The target is an HhH-GPD domain-containing protein from Planctomycetota.

Target sequence: MSVGPHTLRPERKIAPVLEALDERYGGKKRRDRAEPLAVLIRGVLSQNTSDVNSGRAYDSLREKFATWEDLAGAAPKDIAGAIRSGGLADQKAATIKCILDWLSSRDGYSLDFLRQLDSEEVEARLTAIKGVGVKTARLVLLFGFGRPVFVVDTHVLRVSKRLGLIPARCTREKAHVLLDDLVPDERKYSGHLNMIEHGRRTCLARSPDCPGCPVRRWCLYVRGTFE

Starting minibinder sequence: DPFEEYLGDEDIDQEQLKNYRQAWLDFLEQGDPQGALDMLEIAYDSQDGYTPKQAKMRKFLDKAIDATEALVKEAAAQ

This is the structural model for those sequences.
Amino acid sequence: MSVGPHTLRPERKIAPVLEALDERYGGKKRRDRAEPLAVLIRGVLSQNTSDVNSGRAYDSLREKFATWEDLAGAAPKDIAGAIRSGGLADQKAATIKCILDWLSSRDGYSLDFLRQLDSEEVEARLTAIKGVGVKTARLVLLFGFGRPVFVVDTHVLRVSKRLGLIPARCTREKAHVLLDDLVPDERKYSGHLNMIEHGRRTCLARSPDCPGCPVRRWCLYVRGTFE
Amino acid sequence: DPFEEYLGDEDIDQEQLKNYRQAWLDFLEQGDPQGALDMLEIAYDSQDGYTPKQAKMRKFLDKAIDATEALVKEAAAQ
Repeated sequence: MSVGPHTLRPERKIAPVLEALDERYGGKKRRDRAEPLAVLIRGVLSQNTSDVNSGRAYDSLREKFATWEDLAGAAPKDIAGAIRSGGLADQKAATIKCILDWLSSRDGYSLDFLRQLDSEEVEARLTAIKGVGVKTARLVLLFGFGRPVFVVDTHVLRVSKRLGLIPARCTREKAHVLLDDLVPDERKYSGHLNMIEHGRRTCLARSPDCPGCPVRRWCLYVRGTFE
Repeated sequence: DPFEEYLGDEDIDQEQLKNYRQAWLDFLEQGDPQGALDMLEIAYDSQDGYTPKQAKMRKFLDKAIDATEALVKEAAAQ
């Protein structure tokens, strides 16, 4: 049994991994926070599809429904028609309608009333909406409210499992808890973005580019100890 | 159509399969095989457990991704 950087416990592995990712993909700094409701809608559209697909769907949606009031008044079939290019349009349209109906009793369509709640309460309220999961709720917290929460998508999950930052058989729900505790608050924004970029460019789901991987020295998958 | 062999197969999640197939067809009808490929790669990653149904879905998705990569290559050559 060889000893080396790949055998480090996650707590000792996380900092050098994040530093290497920052070096390869650039350190990301938070500039402006996005509108929280826009983040929530984008998060719904991002389900089971790529950033390119969901981005086109969002642009089409906002071209057709320029205000949240216009969107809230739209029939579900018209919403689905506007987002068809993103895939799973009927399911996503139903979720969007649920969100806007949930907000309909408030002055203006806004998530600002959530700002005074702690992150656990915000997550609980958002995930109570059918079709809104933990990932989408945490996107709102991270990008909309500027809260230091770590978001786990499919790329983050794959990369963190392969590196041994979390157990190989970890559920997505448990991964959110473990990685949120593991990643330092000040690195959560850049770490999230760079793990996604790493998963898209290098640590591919199929045929990962391990020879070109900037974090291979810490990786259980490369050493054949990944289970 | 790489999905047809698996339609009706109770050893694979039929609701997921049909949703992926509909999205795949929608992307191809729009002339966007890259969008279809991107969706299938996300679907592959979403099979993050070790059940027999997920294992079979991953095996199917491997084939569907390979077929769709060929379509992307063909579109790029035009």

Every structure and outcome here is a computed prediction, with no experimental confirmation.

In the model, do the binder substitutions I42M and S46L tighten or loosen the complex?

Result: They tighten it, and both are kept. In helix 2, Ile42 lies against the target's Asn48 and Thr49, while Met42 holds only Thr49. Ser46 grazes target Thr154 and Arg172, and Leu46 has no steady partner. The gain may come from helix 1, where binder Gln16 and Tyr20 now reach target Asn48 and Gln22 meets target Leu88.

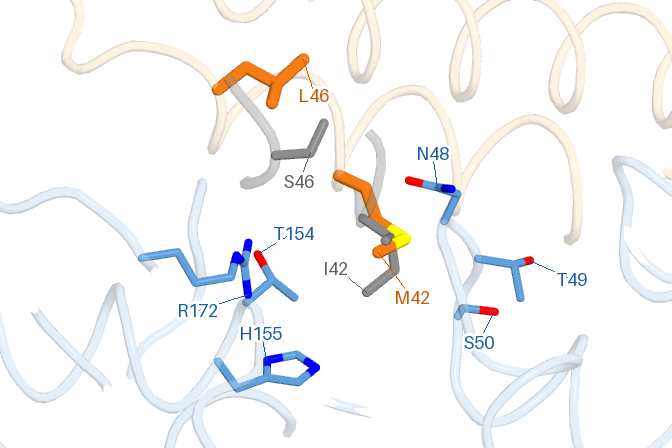
I42M and S46L near target Asn48, Thr49, Thr154 and Arg172, with old side chains gray, new ones orange and target residues blue. In every panel, a dashed line is a polar contact in that particular model; the text follows the consensus of the predictions, so the two can differ.

Would a variant with M42I and E69Y be expected to bind less well than the best design so far?

Result: No, it is predicted to bind better, and both carry forward. The restored Ile42 regains target Asn48, while Tyr69 in helix 3 gives up glutamate's faint contact with target Arg206. Helix 1 trades its Asn48 contacts for others, including a salt bridge from binder Asp26 to target Arg84. Neither substitution can be credited alone.

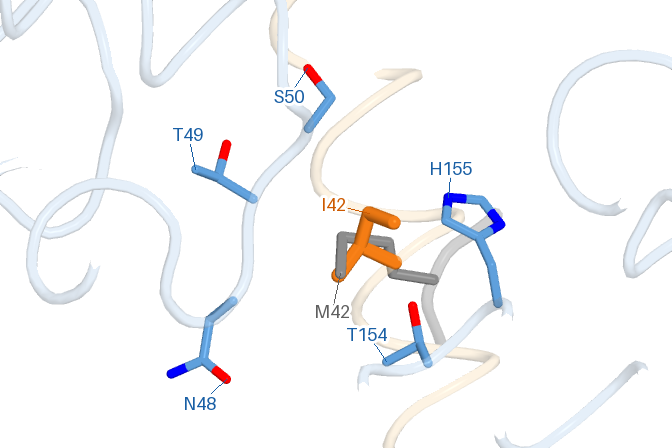
M42I beside target Asn48, Thr49 and Ser50.

Do D62Y, I65D and D66Q weaken the predicted interaction?

Result: Yes, they weaken it and are dropped. In helix 3, Asp62 and Asp66 form salt bridges with the target's Arg206, and Ile65 rests against it. Asp65 makes a replacement bridge, but Tyr62 and Gln66 lose touch. That arginine seems better served by the original acids with a nonpolar neighbor.

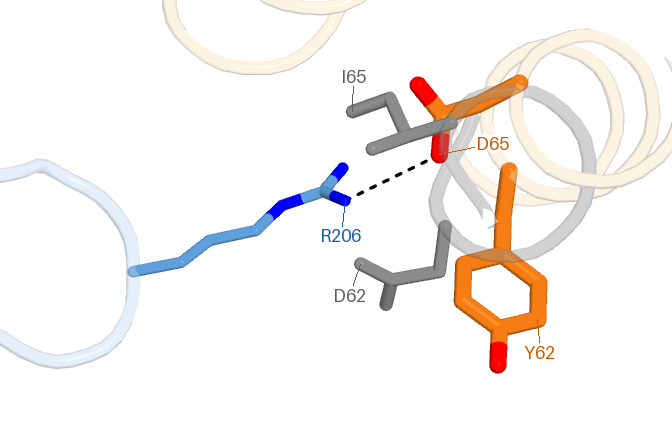
I65D and D62Y around target Arg206.

Does M39F damage binding in the model?

Result: It doesn't; predicted binding improves, and Phe39 is kept. Met39, in helix 2, only brushes the target's Asn48, Thr49 and Asn53. The phenylalanine settles against Asn48, Thr49, Gly87 and Leu88. Its flat, rigid ring probably fills this space between target loops better than a flexible methionine.

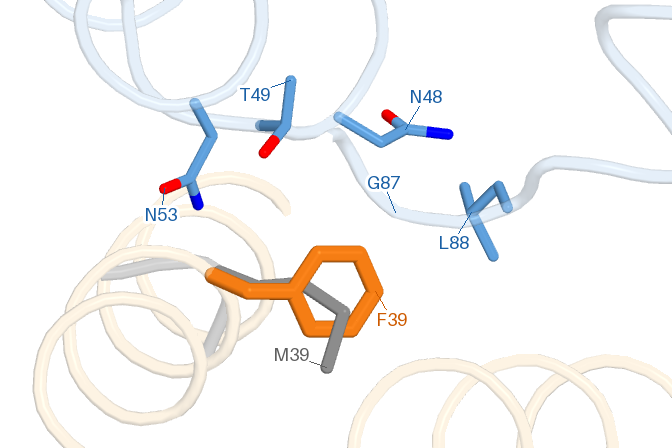
M39F among target Asn48, Thr49, Gly87 and Leu88.

Is the modelled complex tighter or looser with F39W?

Result: Much looser, so Phe39 stays. The model cannot place this variant reliably, which leaves its contacts unknown. Tryptophan's larger ring system may be too bulky for the spot phenylalanine occupies beside target Thr49 and Gly87.

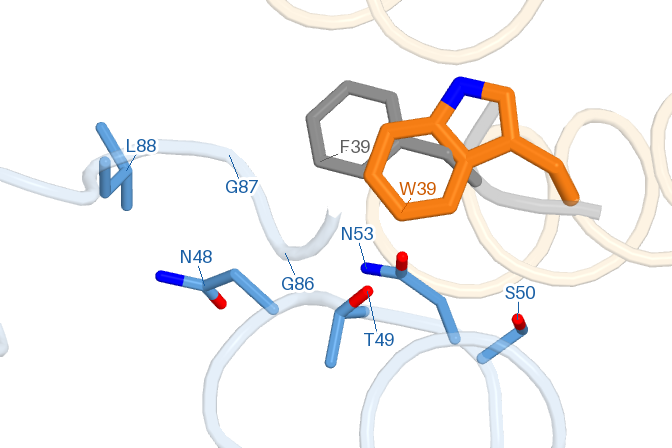
F39W near target Thr49, Gly87 and Leu88.

Would the F39I, L46E and Y50N variant be predicted to bind less well?

Result: Yes, far less well, and it is set aside. It removes the Phe39 ring, the leucine that by now touches target Asn48, and a loop tyrosine that lies along target Arg169 and hydrogen-bonds to the Ala168 backbone. No trustworthy arrangement emerges. Lost nonpolar surface is a plausible cause, but the three changes cannot be separated.

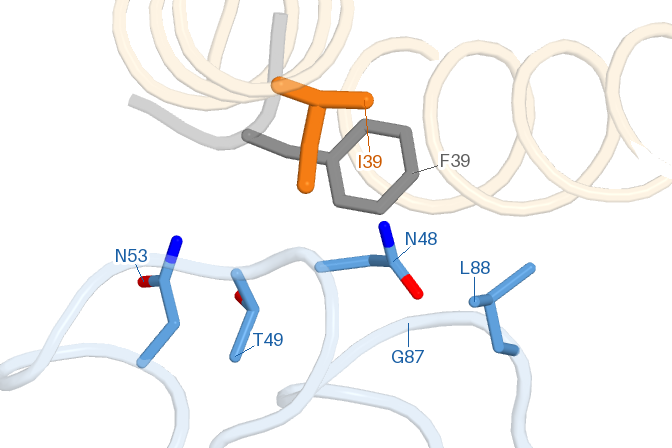
F39I near target Asn48, Thr49, Gly87 and Leu88.

Do Q22E and Y50L weaken the computed interaction?

Result: Yes, and neither is kept. Position 22 in helix 1 has no lasting target contact with either side chain. Leu50 stays against target Arg169 and swaps tyrosine's bond to Ala168 for a hydrogen bond from its own backbone to Arg169. Elsewhere, binder Phe27 loses target Gly86, and Gln30 moves from target Ser85 to Arg84. The contacts do not single out a cause.

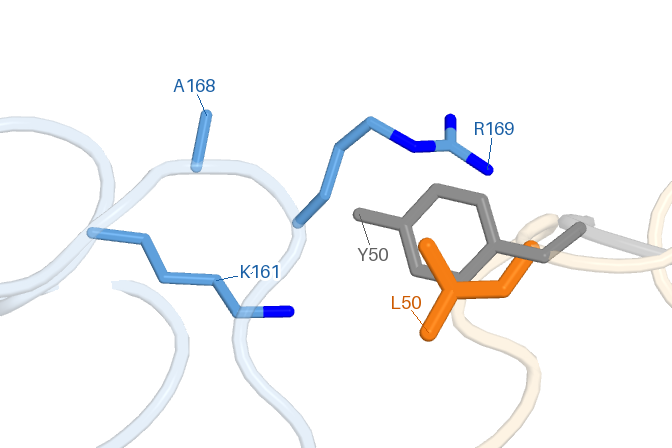
Y50L beside target Ala168 and Arg169.

Do N19L and L28I harm predicted binding?

Result: They don't; it holds about level, and the best design so far stands. In helix 1, Asn19 hydrogen-bonds to the target's Gln91, and Leu19 simply leans on it, perhaps an even trade. Position 28 stays clear of the target either way.

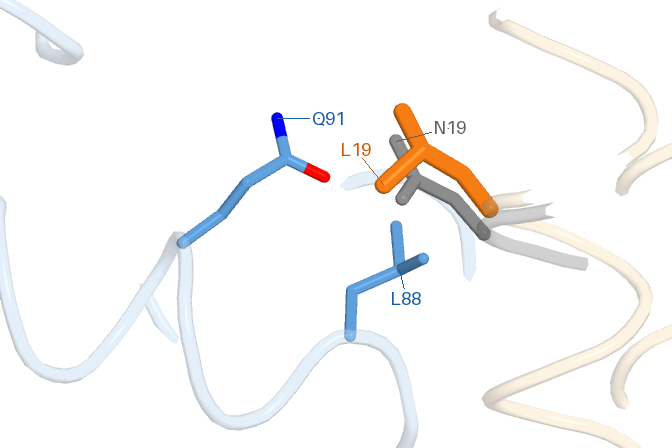
N19L next to target Leu88 and Gln91.

In the model, do Q30E and F39T tighten or loosen the complex?

Result: They loosen it greatly and are discarded. At the end of helix 1, residue 30 shifts from target Ser85 to Arg84. Small, polar Thr39 keeps none of the ring's contacts, and binder Gly35 loses its backbone hydrogen bond to target Asn53. The vacated space is the likelier cause, though Glu30 may contribute.

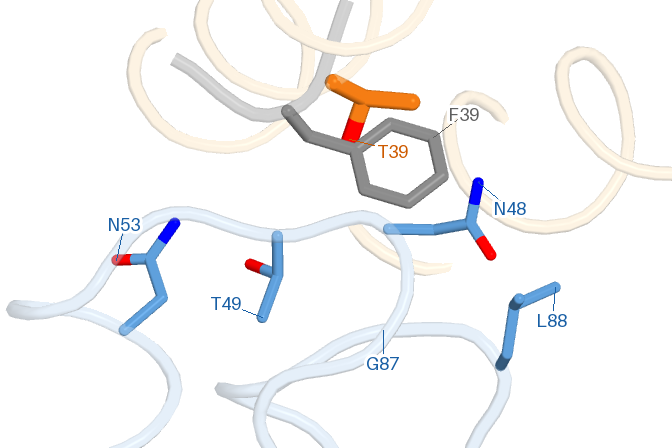
F39T with target Thr49, Asn53, Gly87 and Leu88.

Would a variant carrying A23V, F39M and L46A be expected to bind less well?

Result: Yes, by a wide margin, and it goes no further. The model finds no dependable placement. Earlier designs bound in the model with Met39, so that reversal alone seems an incomplete explanation. Valine may crowd target Gly87 and Leu88, which Ala23 in helix 1 just touches, while Ala46 probably cannot reach target Asn48.

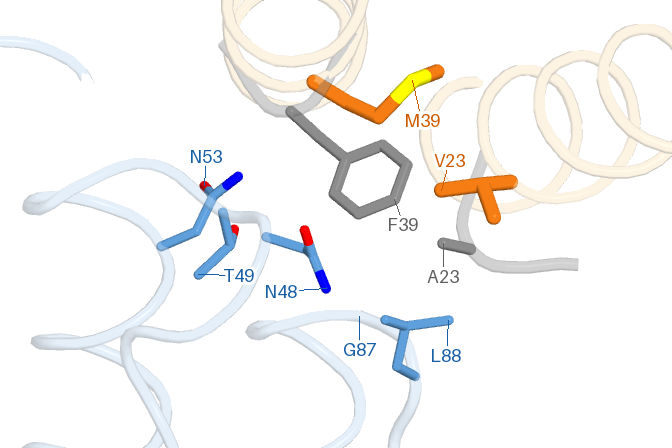
F39M and A23V near target Thr49, Gly87 and Leu88.

Do L46Y, Q47N and Y50L weaken the predicted interaction?

Result: No, it tightens, and all three join the best design so far. Where Leu46 touched target Asn48, Tyr46 lies against Arg172, a good partner for an aromatic ring. Loop residue 47 remains out of contact, Leu50 again makes its backbone bond to target Arg169, and binder Asp48 gains a salt bridge to target Lys161. Since Y50L also appeared in a weaker variant, Tyr46 is a tempting explanation, but it is not tested alone.

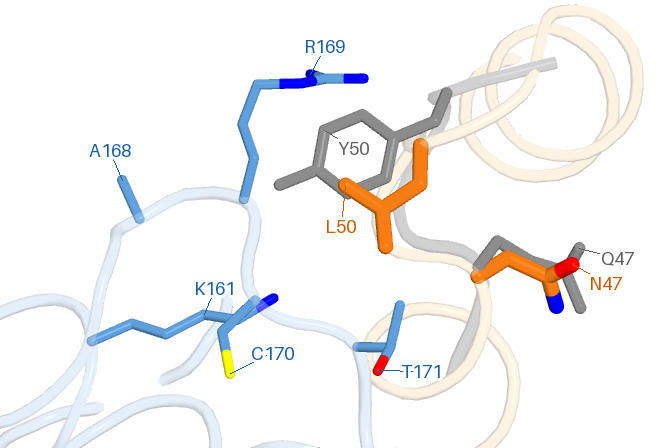
Y50L and Q47N near target Lys161, Ala168 and Arg169.

Do F39G and D66Q damage binding in the model?

Result: They do; predicted binding suffers badly, and both are dropped. Glycine has no side chain to cover target Thr49, Gly87 and Leu88, and it may also destabilize helix 2. Neutral Gln66 gives up the salt bridge to target Arg206. Binder Glu41 picks up that arginine, but Asp26 loses its bridge to target Arg84.

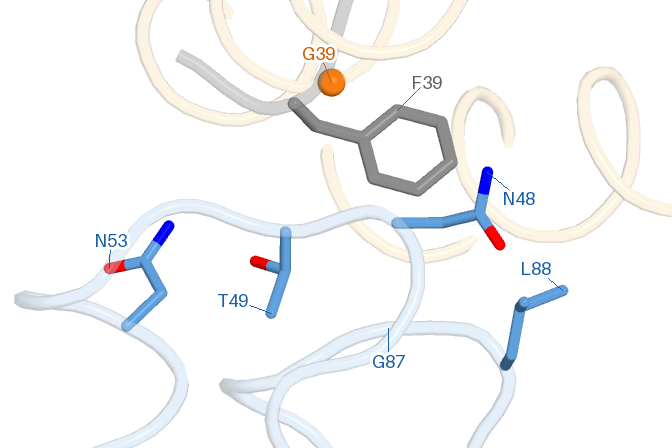
F39G facing target Thr49, Gly87 and Leu88.

Does F27Y tighten or loosen the modelled complex?

Result: It loosens it, so Phe27 stays. This helix 1 ring covers the target's Asn53, Ser85, Gly86 and Gly87. Tyrosine adds hydrogen bonds to Asn53 and to the backbone of Ser85 and Gly87, yet it loses Gly86, and binder Phe39 slips off target Thr49. The new bonds may not repay the cost of burying a hydroxyl and disturbing the fit.

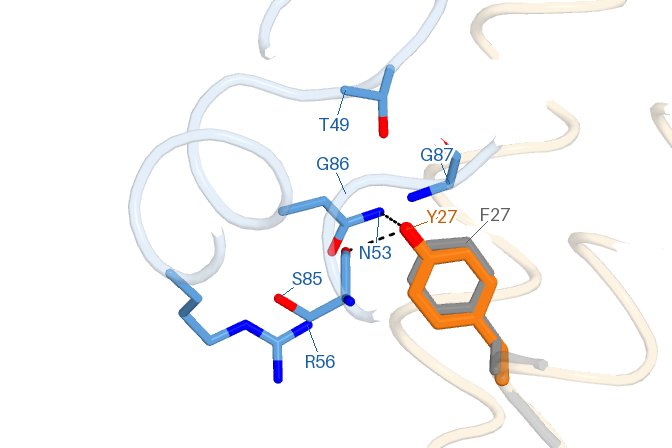
F27Y against target Asn53, Ser85, Gly86 and Gly87.

Would the D26L and Y44R variant be predicted to bind less well than the best design so far?

Result: Yes, far less well, and it is not kept. Leucine cannot replace the salt bridge from Asp26 to target Arg84. In helix 2, a ring resting on target Ala205 and Arg206 becomes a positive charge that Arg206 could repel. Either might matter, but the model's placement is too uncertain to say.

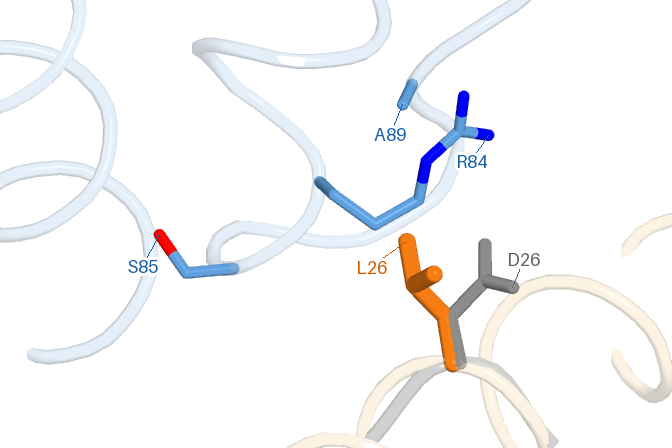
D26L near target Arg84 and Ser85, with the variant laid onto the earlier design's pose.

Does D26R weaken the computed interaction?

Result: Yes, severely, so Asp26 remains. The salt bridge with target Arg84 gives way to positive charges sitting close together. Repulsion probably nudges helix 1, as binder Asn19, Ala23 and Phe27 lose their respective contacts with target Gln91, Gly87 and Gly86.

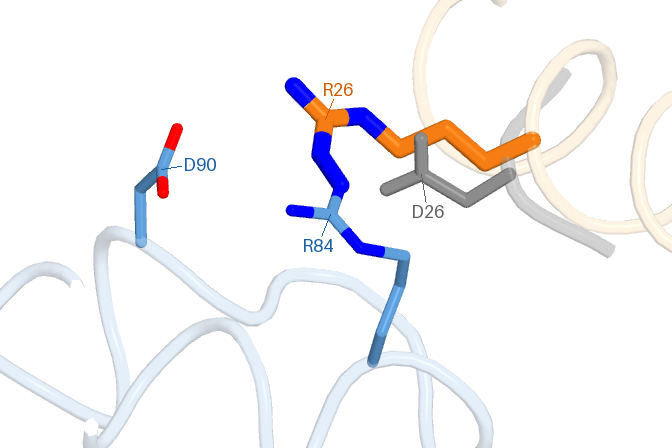
D26R near target Arg84 and Asp90.

Do N19Y and D32H hurt predicted binding?

Result: They do, heavily, and both are discarded. Tyr19 replaces the hydrogen bond to target Gln91 by lying against Gln91 and Leu88. In the loop after helix 1, His32 only skims target Arg56, where Asp32 made a salt bridge. Binder Ala23 and Phe39 also leave target Gly87. Leucine appeared tolerable at 19, so the lost charge or tyrosine's greater bulk may be responsible.

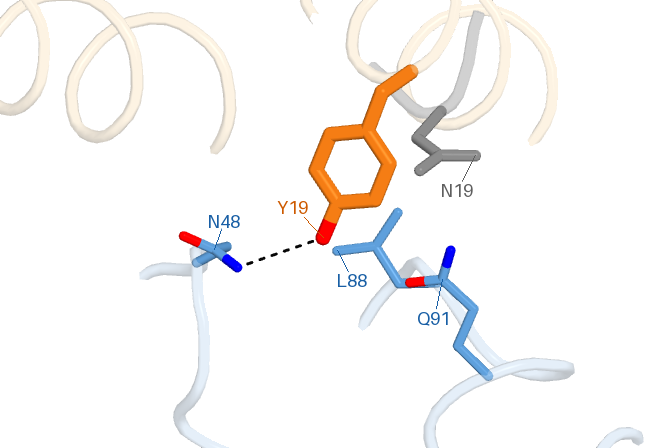
N19Y beside target Leu88 and Gln91.

In the model, do D45Y and Y46Q tighten or loosen the complex?

Result: They loosen it sharply and are dropped. Asp45 in helix 2 hydrogen-bonds to target Thr154, touches Ala205 and forms a salt bridge with Arg158, whereas Tyr45 merely rests on Arg158. Gln46 trades ring contact for hydrogen bonds to target Asn48 and Arg172. These apparently cannot compensate, especially as binder Tyr44 leaves target Ala205 and Arg206, and binder Asp48 loses target Lys161.

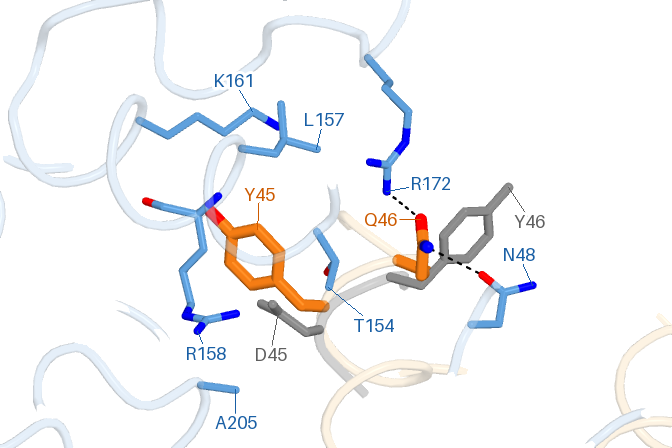
D45Y and Y46Q among target Asn48, Thr154, Arg158 and Arg172.

The best design overall is the variant that introduced L46Y, Q47N and Y50L. It differs from the start by M39F, S46Y, Q47N, Y50L and E69Y, and it is predicted to bind far better, with a confidently modelled interface.

Final sequence: DPFEEYLGDEDIDQEQLKNYRQAWLDFLEQGDPQGALDFLEIAYDYNDGLTPKQAKMRKFLDKAIDATYALVKEAAAQ

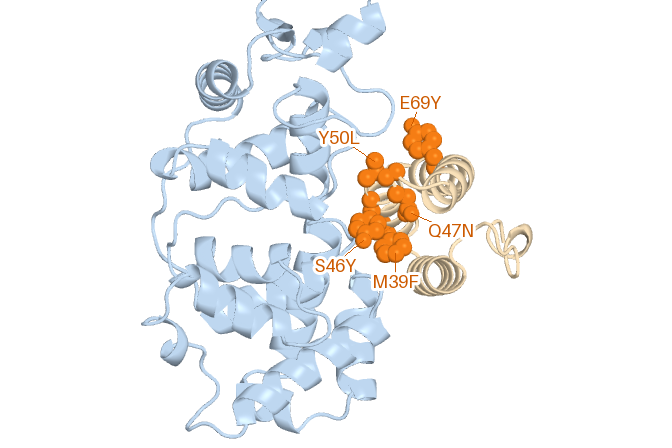
The final complex, with the target pale blue, the binder pale orange and the side chains that differ from the start as orange spheres.

For this target, the predictions favor a snug nonpolar patch supported by acidic side chains. Binder Phe27 and Phe39 cover the target surface around Asn53, Thr49 and Ser85 through Leu88, with Ala23 and Ile42 alongside. Phenylalanine beats tyrosine at 27, and it beats methionine and tryptophan at 39. Every variant with a smaller residue replacing Phe39 fares far worse, although each carries other substitutions too.

The target's positive charges favor aspartates on the binder: Asp26 for Arg84, Asp32 for Arg56, Asp45 for Arg158, Asp48 for Lys161, and Asp62 and Asp66 for Arg206. Only position 26 is tested alone. Binder Tyr44, Tyr46, Leu50 and Ile65 add ring or nonpolar contact with target arginines. The predictions argue against giving up the acids, placing a positive charge opposite Arg84, overfilling or emptying position 39, and trading a close fit for extra hydrogen bonds.